The target is a Heliobacterium protein containing a polymerase beta nucleotidyltransferase domain.

Target sequence: MDFYEIKEKSEPILKKYGIVRAYMFGSFARGEQKETSDVDLLIEYGGSKEKLSLFSFVELKEKLEESLQRKVDLTTEMGLTERIRNNVLRDRKLIFDLHEAFTHGNDQ

The starting design is an 83-residue helical minibinder: SEEEEELEELEEEAEELMKEVEELYEEAMKKYSGSEEDRRKRRMAEKAFEYVKKFYERKREEGEYRSLVLFLNNVVEQFRKFL

The target's site includes a helix bearing L54, F55, F57 and V58, the nearby stretch from M78 to R83, and charged residues such as K51, E59 and E62. All structures and binding outcomes here are computed predictions, not laboratory measurements. Replacements always refer to the binder, and the working design, initially the starting sequence, is the best so far.

Problem: K47 touches target V58 and E62, while F79 rests on target L54 and F55. What does K47N+F79Y do?

Solution: The variant ranks worse. Y79 keeps both partners, but N47 reaches only target V58. Losing a positive charge near target E62, or adding a hydroxyl beside nonpolar residues, may be the cost.

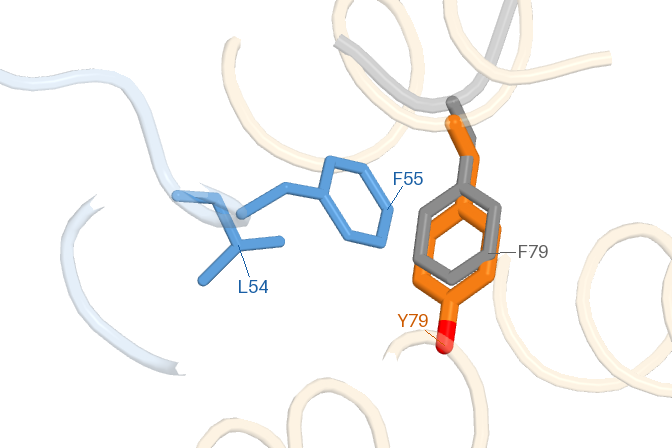
F79Y beside target L54 and F55, with the old side chain gray, the new one orange and target residues blue. In every panel, a dashed line is a polar contact in that particular model; only those that persist from model to model count as bonds in the text.

Problem: K59 hydrogen-bonds to the target backbone at M78 and L80 and touches G79. Q78 lies against target S53, L54 and F55. How does K59I+Q78L fare?

Solution: Predicted binding is reduced. The binder sits differently, with I59 on target K71 and L78 on target S53, L54, F57 and M78. The added nonpolar surface may favor a poorer arrangement.

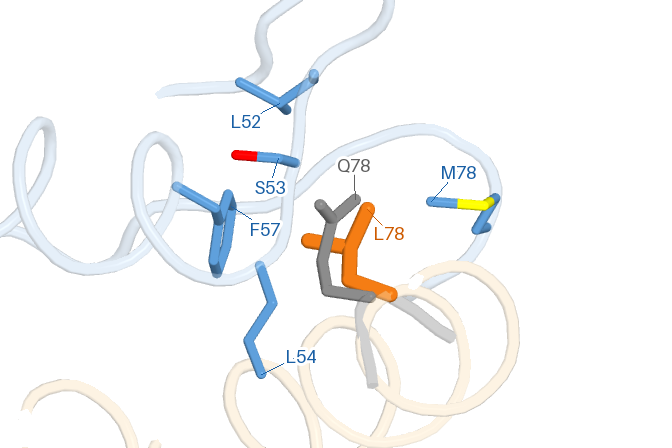
Q78L with target S53, L54, F57 and M78, the old binder overlaid on the new pose.

Problem: Loop residue E64 touches target T81 and hydrogen-bonds to the backbone of E82. With F79 on target L54 and F55, what follows from E64Q+F79P?

Solution: This is a predicted loss. The binder shifts, Q64 has no lasting partner, and P79 meets target K51, L52 and S53. Proline may distort the third helix as well as removing an aromatic ring.

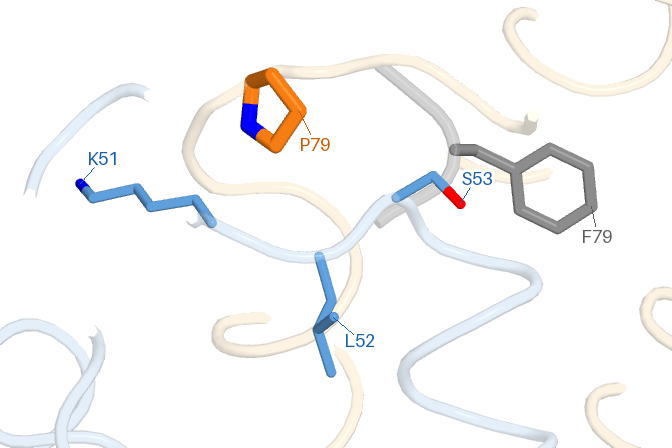
F79P with target K51, L52 and S53, the old binder overlaid on the new pose.

Problem: M44 touches target F55, and binder E62 lies on target T81 and forms a salt bridge with R83. What about M44Q+E62L?

Solution: The variant ranks far worse and cannot be placed reliably on the target. Plausibly, glutamine suits the aromatic neighbor poorly, and leucine cannot pair with arginine.

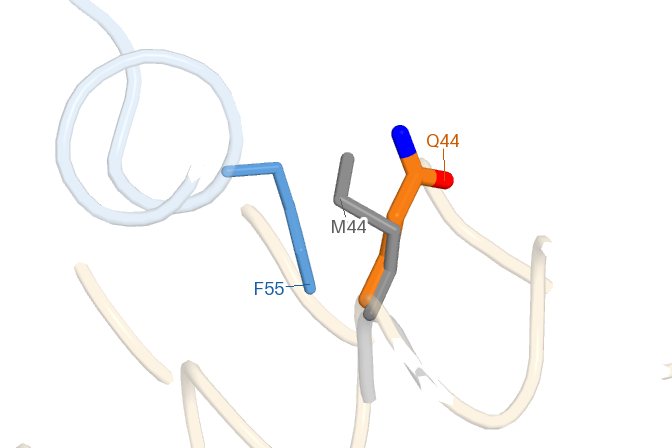
M44Q near target F55, the variant overlaid on the earlier pose.

Problem: E62K+F79Y changes the partner of target R83 and the ring on target L54 and F55. What happens?

Solution: Predicted binding is greatly reduced, and the binder's placement is uncertain. Lysine would put like charges together at target R83, though the tyrosine may also contribute.

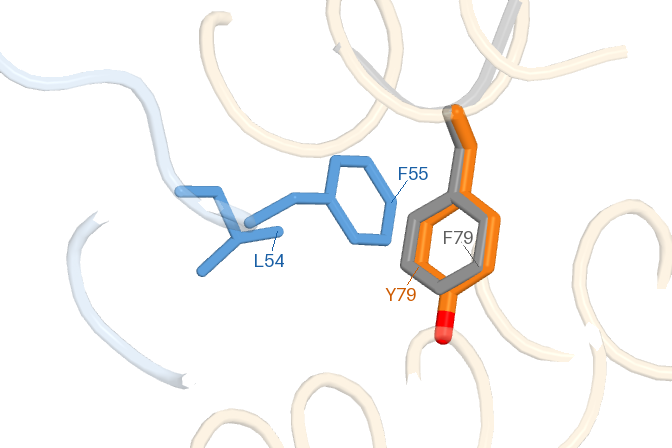
F79Y near target L54 and F55, the variant overlaid on the earlier pose.

Problem: V52 touches target L54, and F79 touches target L54 and F55. How does V52I+F79L compare?

Solution: It brings a large predicted loss, with no dependable binding arrangement. Both replacements remain nonpolar, which suggests that shape matters around target L54.

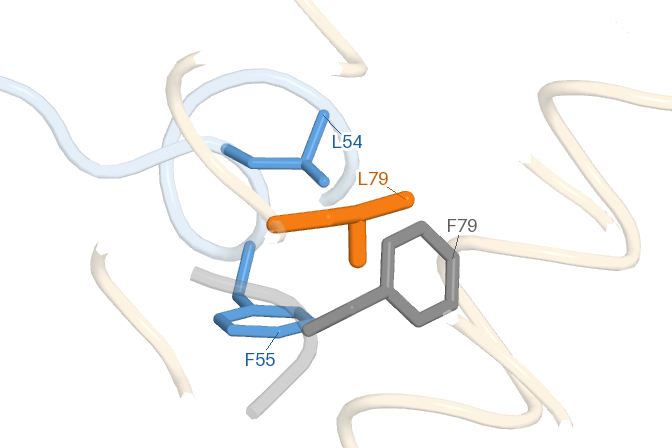
F79L beside target L54 and F55.

Problem: Binder E62 pairs with target R83, and V75 sits against target L54. What does E62Q+V75L give?

Solution: The variant ranks much worse, and its position on the target is unresolved. Glutamine lacks the charge for a salt bridge, while the larger leucine might crowd target L54.

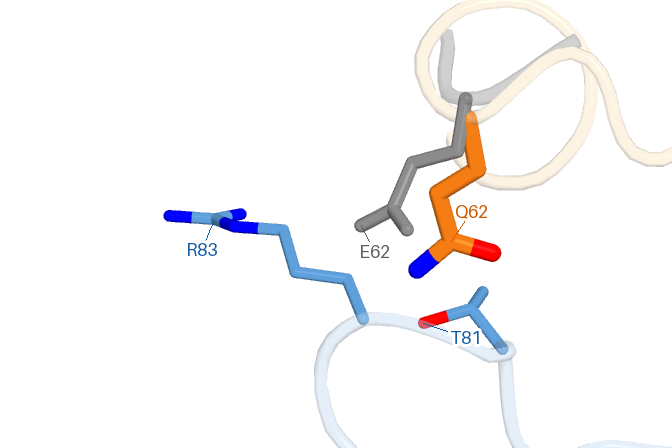
E62Q near target T81 and R83, the variant overlaid on the earlier pose.

Problem: Y51 covers target L54 and F57, and F82 meets target F55. What comes of Y51L+F82Y?

Solution: Predicted binding falls steeply, leaving no trustworthy pose. Removing one ring and making another more polar may spoil the fit against the nonpolar patch.

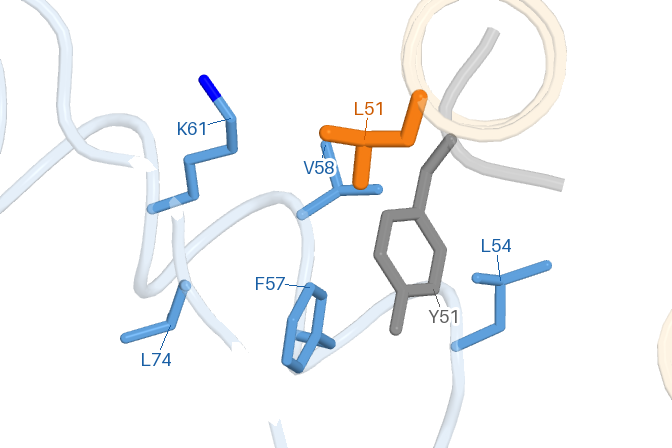
Y51L with target L54, F57, V58, K61 and L74.

Problem: F79 and F82 both contact target F55, and F79 also contacts target L54. How does F79M+F82N rank?

Solution: It ranks far worse, without a convincing placement. Flexible methionine and small, polar asparagine probably cover this surface less well than two rings.

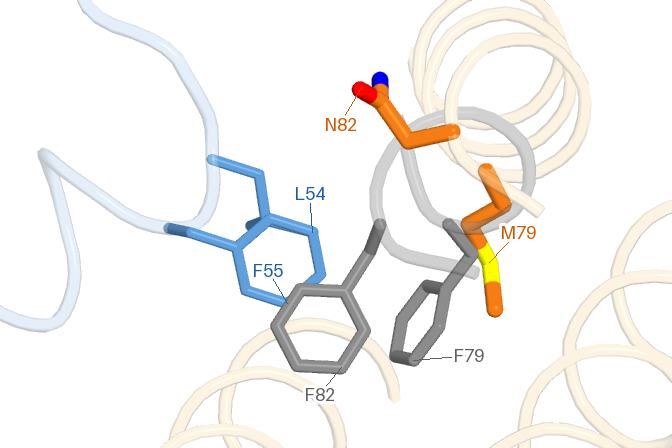
F79M+F82N near target L54 and F55, the variant overlaid on the earlier pose.

Problem: M44 touches target F55, while K59 touches target G79 and bonds to the backbone on either side of it. What does M44L+K59F do?

Solution: Predicted binding is greatly improved, and this becomes the working design. L44 touches target F55 and V58, F59 lies on target G79 and T81, and binder A48 and R58 now reach target V58 and T81, respectively. A flat ring may suit the exposed surface at glycine, outweighing the lost hydrogen bonds, though neither replacement is tested alone.

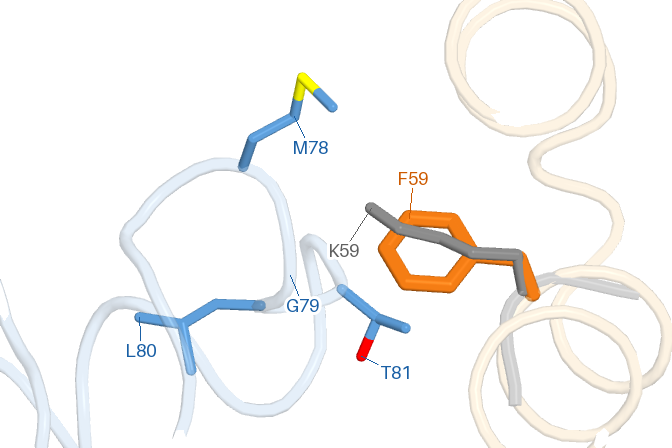
K59F with target M78, G79, L80 and T81.

Problem: K47 now touches target V58, and Q78 touches target S53 and L54, hydrogen-bonding to the latter's backbone. What follows from K47M+Q78D?

Solution: The variant ranks better, so both replacements join the working design. M47 touches target V58 and E62. D78 keeps the earlier contacts, reaches target F55 and forms a salt bridge with target K51. Binder E77 also pairs with target K51, and binder R40 with target E62, while L44 leaves target F55 and V58. Better charge pairing plausibly explains the gain.

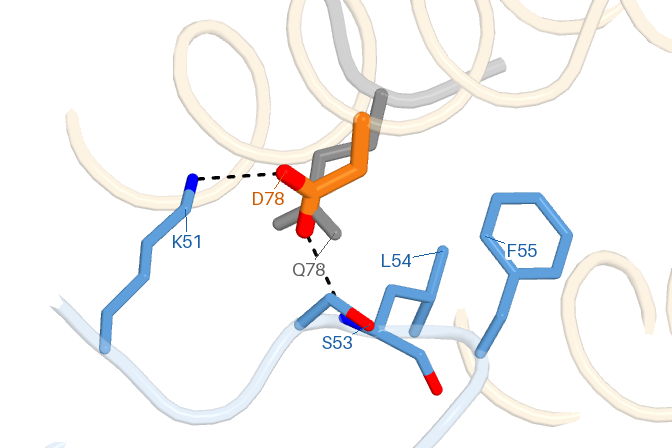
Q78D with target K51, S53, L54 and F55.

Problem: L44 now rests on target E59, and E64 still contacts target T81 and E82. How does L44I+E64A fare?

Solution: The result is a large predicted loss. I44 touches target F55 and E59, but A64 holds no steady contact, and R40 loses its salt bridge with target E62. Weaker anchoring at both edges of the site is a likely cause.

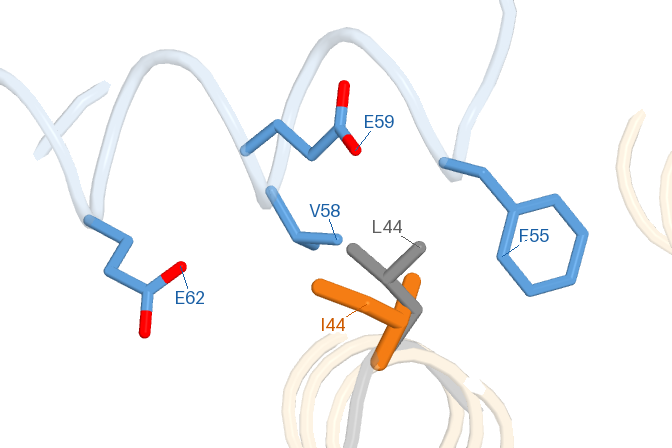
L44I with target F55, V58, E59 and E62.

Problem: R40 forms salt bridges with target E59 and E62, despite lying near positive target K63. With E64 on target T81 and E82, what does R40Y+E64Y do?

Solution: It ranks far worse. Y40 only hydrogen-bonds to target E59, while Y64 keeps the contact with target T81 and the backbone bond to E82. The lost salt bridges are a plausible cause, although position 64 also loses its charge.

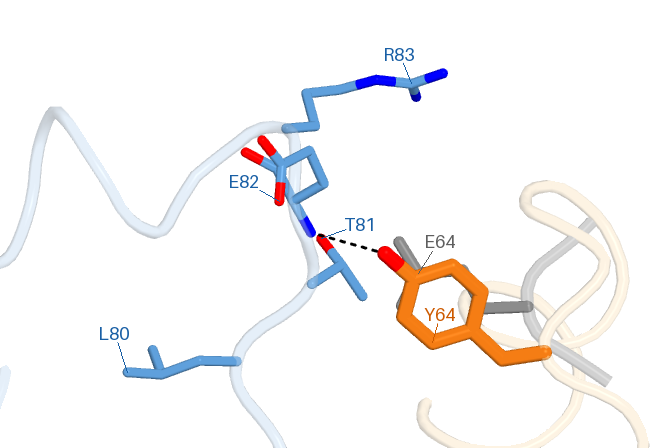
E64Y with target L80, T81, E82 and R83.

Problem: F71 grazes target M78, and D78 pairs with target K51 while touching S53, L54 and F55. What about F71M+D78E?

Solution: Predicted binding is essentially unchanged, and the working design stays. M71 settles against target M78, and E78 keeps the backbone bond to target L54, but the salt bridges to target K51 disappear. Added packing may offset them.

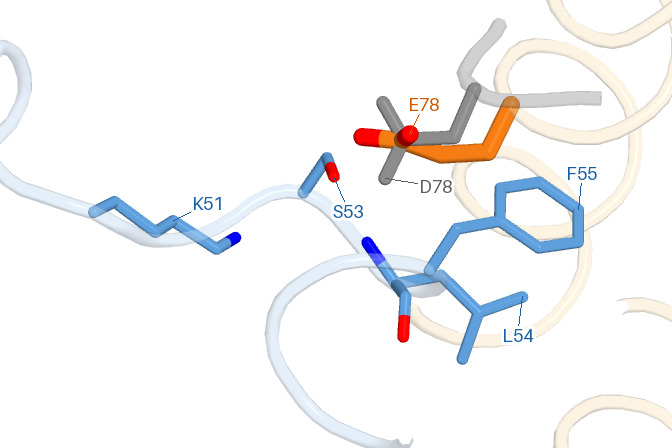
D78E with target K51, S53, L54 and F55.

Problem: M47 touches target V58 and E62, and D78 contacts target K51 and S53 through F55. How does M47K+D78L compare?

Solution: It ranks about the same and is not kept. In a different pose, K47 touches target F55 and L78 touches target S53, L54 and F57. Nonpolar contact may compensate for the lost polar bonds, but the rearrangement makes this uncertain.

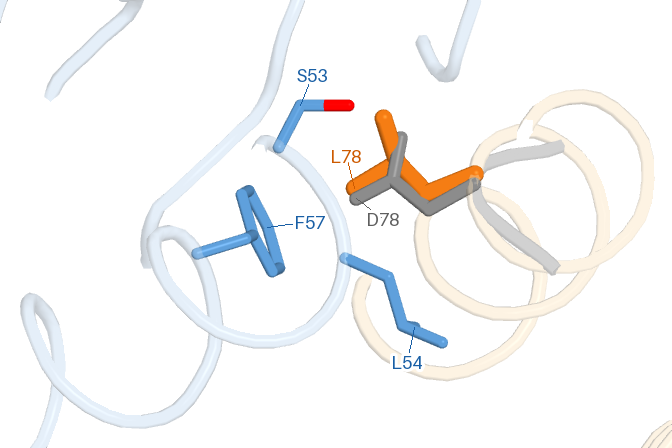
D78L with target S53, L54 and F57, the old binder overlaid on the new pose.

Problem: Binder E62 hydrogen-bonds to target T81 and touches R83, while F79 remains on target L54 and F55. What does E62W+F79Y give?

Solution: Predicted binding is sharply reduced. Y79 keeps its partners, but W62 touches only target R83. Binder R58 leaves target T81, and E64 loses its bond to the target backbone. Bulky tryptophan may disturb this edge, though the tyrosine could share the blame.

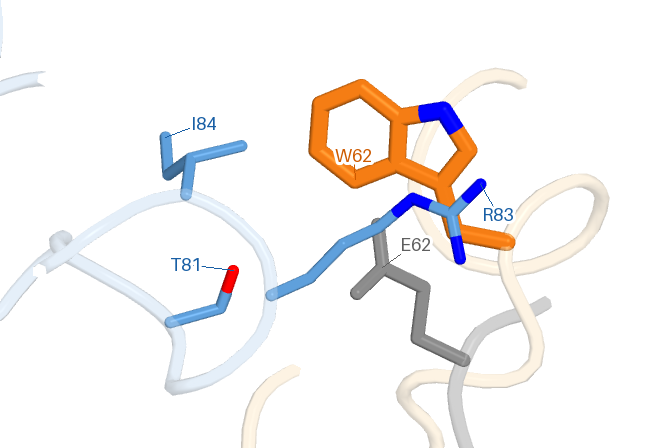
E62W with target T81, R83 and I84.

The best design overall carries M44L+K47M+K59F+Q78D and ranks far better than the start, with a confidently predicted interface.

Final sequence: SEEEEELEELEEEAEELMKEVEELYEEAMKKYSGSEEDRRKRRLAEMAFEYVKKFYERFREEGEYRSLVLFLNNVVEDFRKFL

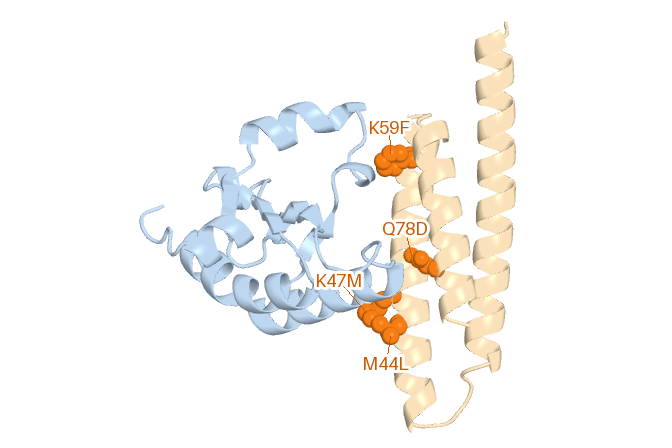
The final complex, with the target pale blue, the binder pale orange and side chains that differ from the start as orange spheres.

The predictions favor a closely fitted, largely nonpolar surface over target L54, F55, F57 and V58, supplied by small A48, V52 and V75 and aromatic Y51, F79 and F82. They also favor binder F59 over target G79 and T81, together with leucine at binder position 44.

Around this core, the favored binder has R40 facing target E59 and E62, and glutamates at 62 and 64 against target T81 through R83. Binder D78 pairs with target K51, but positions 47 and 78 appear more tolerant.

The predictions disfavor proline in the third helix and replacing binder R40, E62, E64 or the rings at 51, 79 and 82, even with similar residues. Because every variant combines replacements, these individual preferences remain inferences.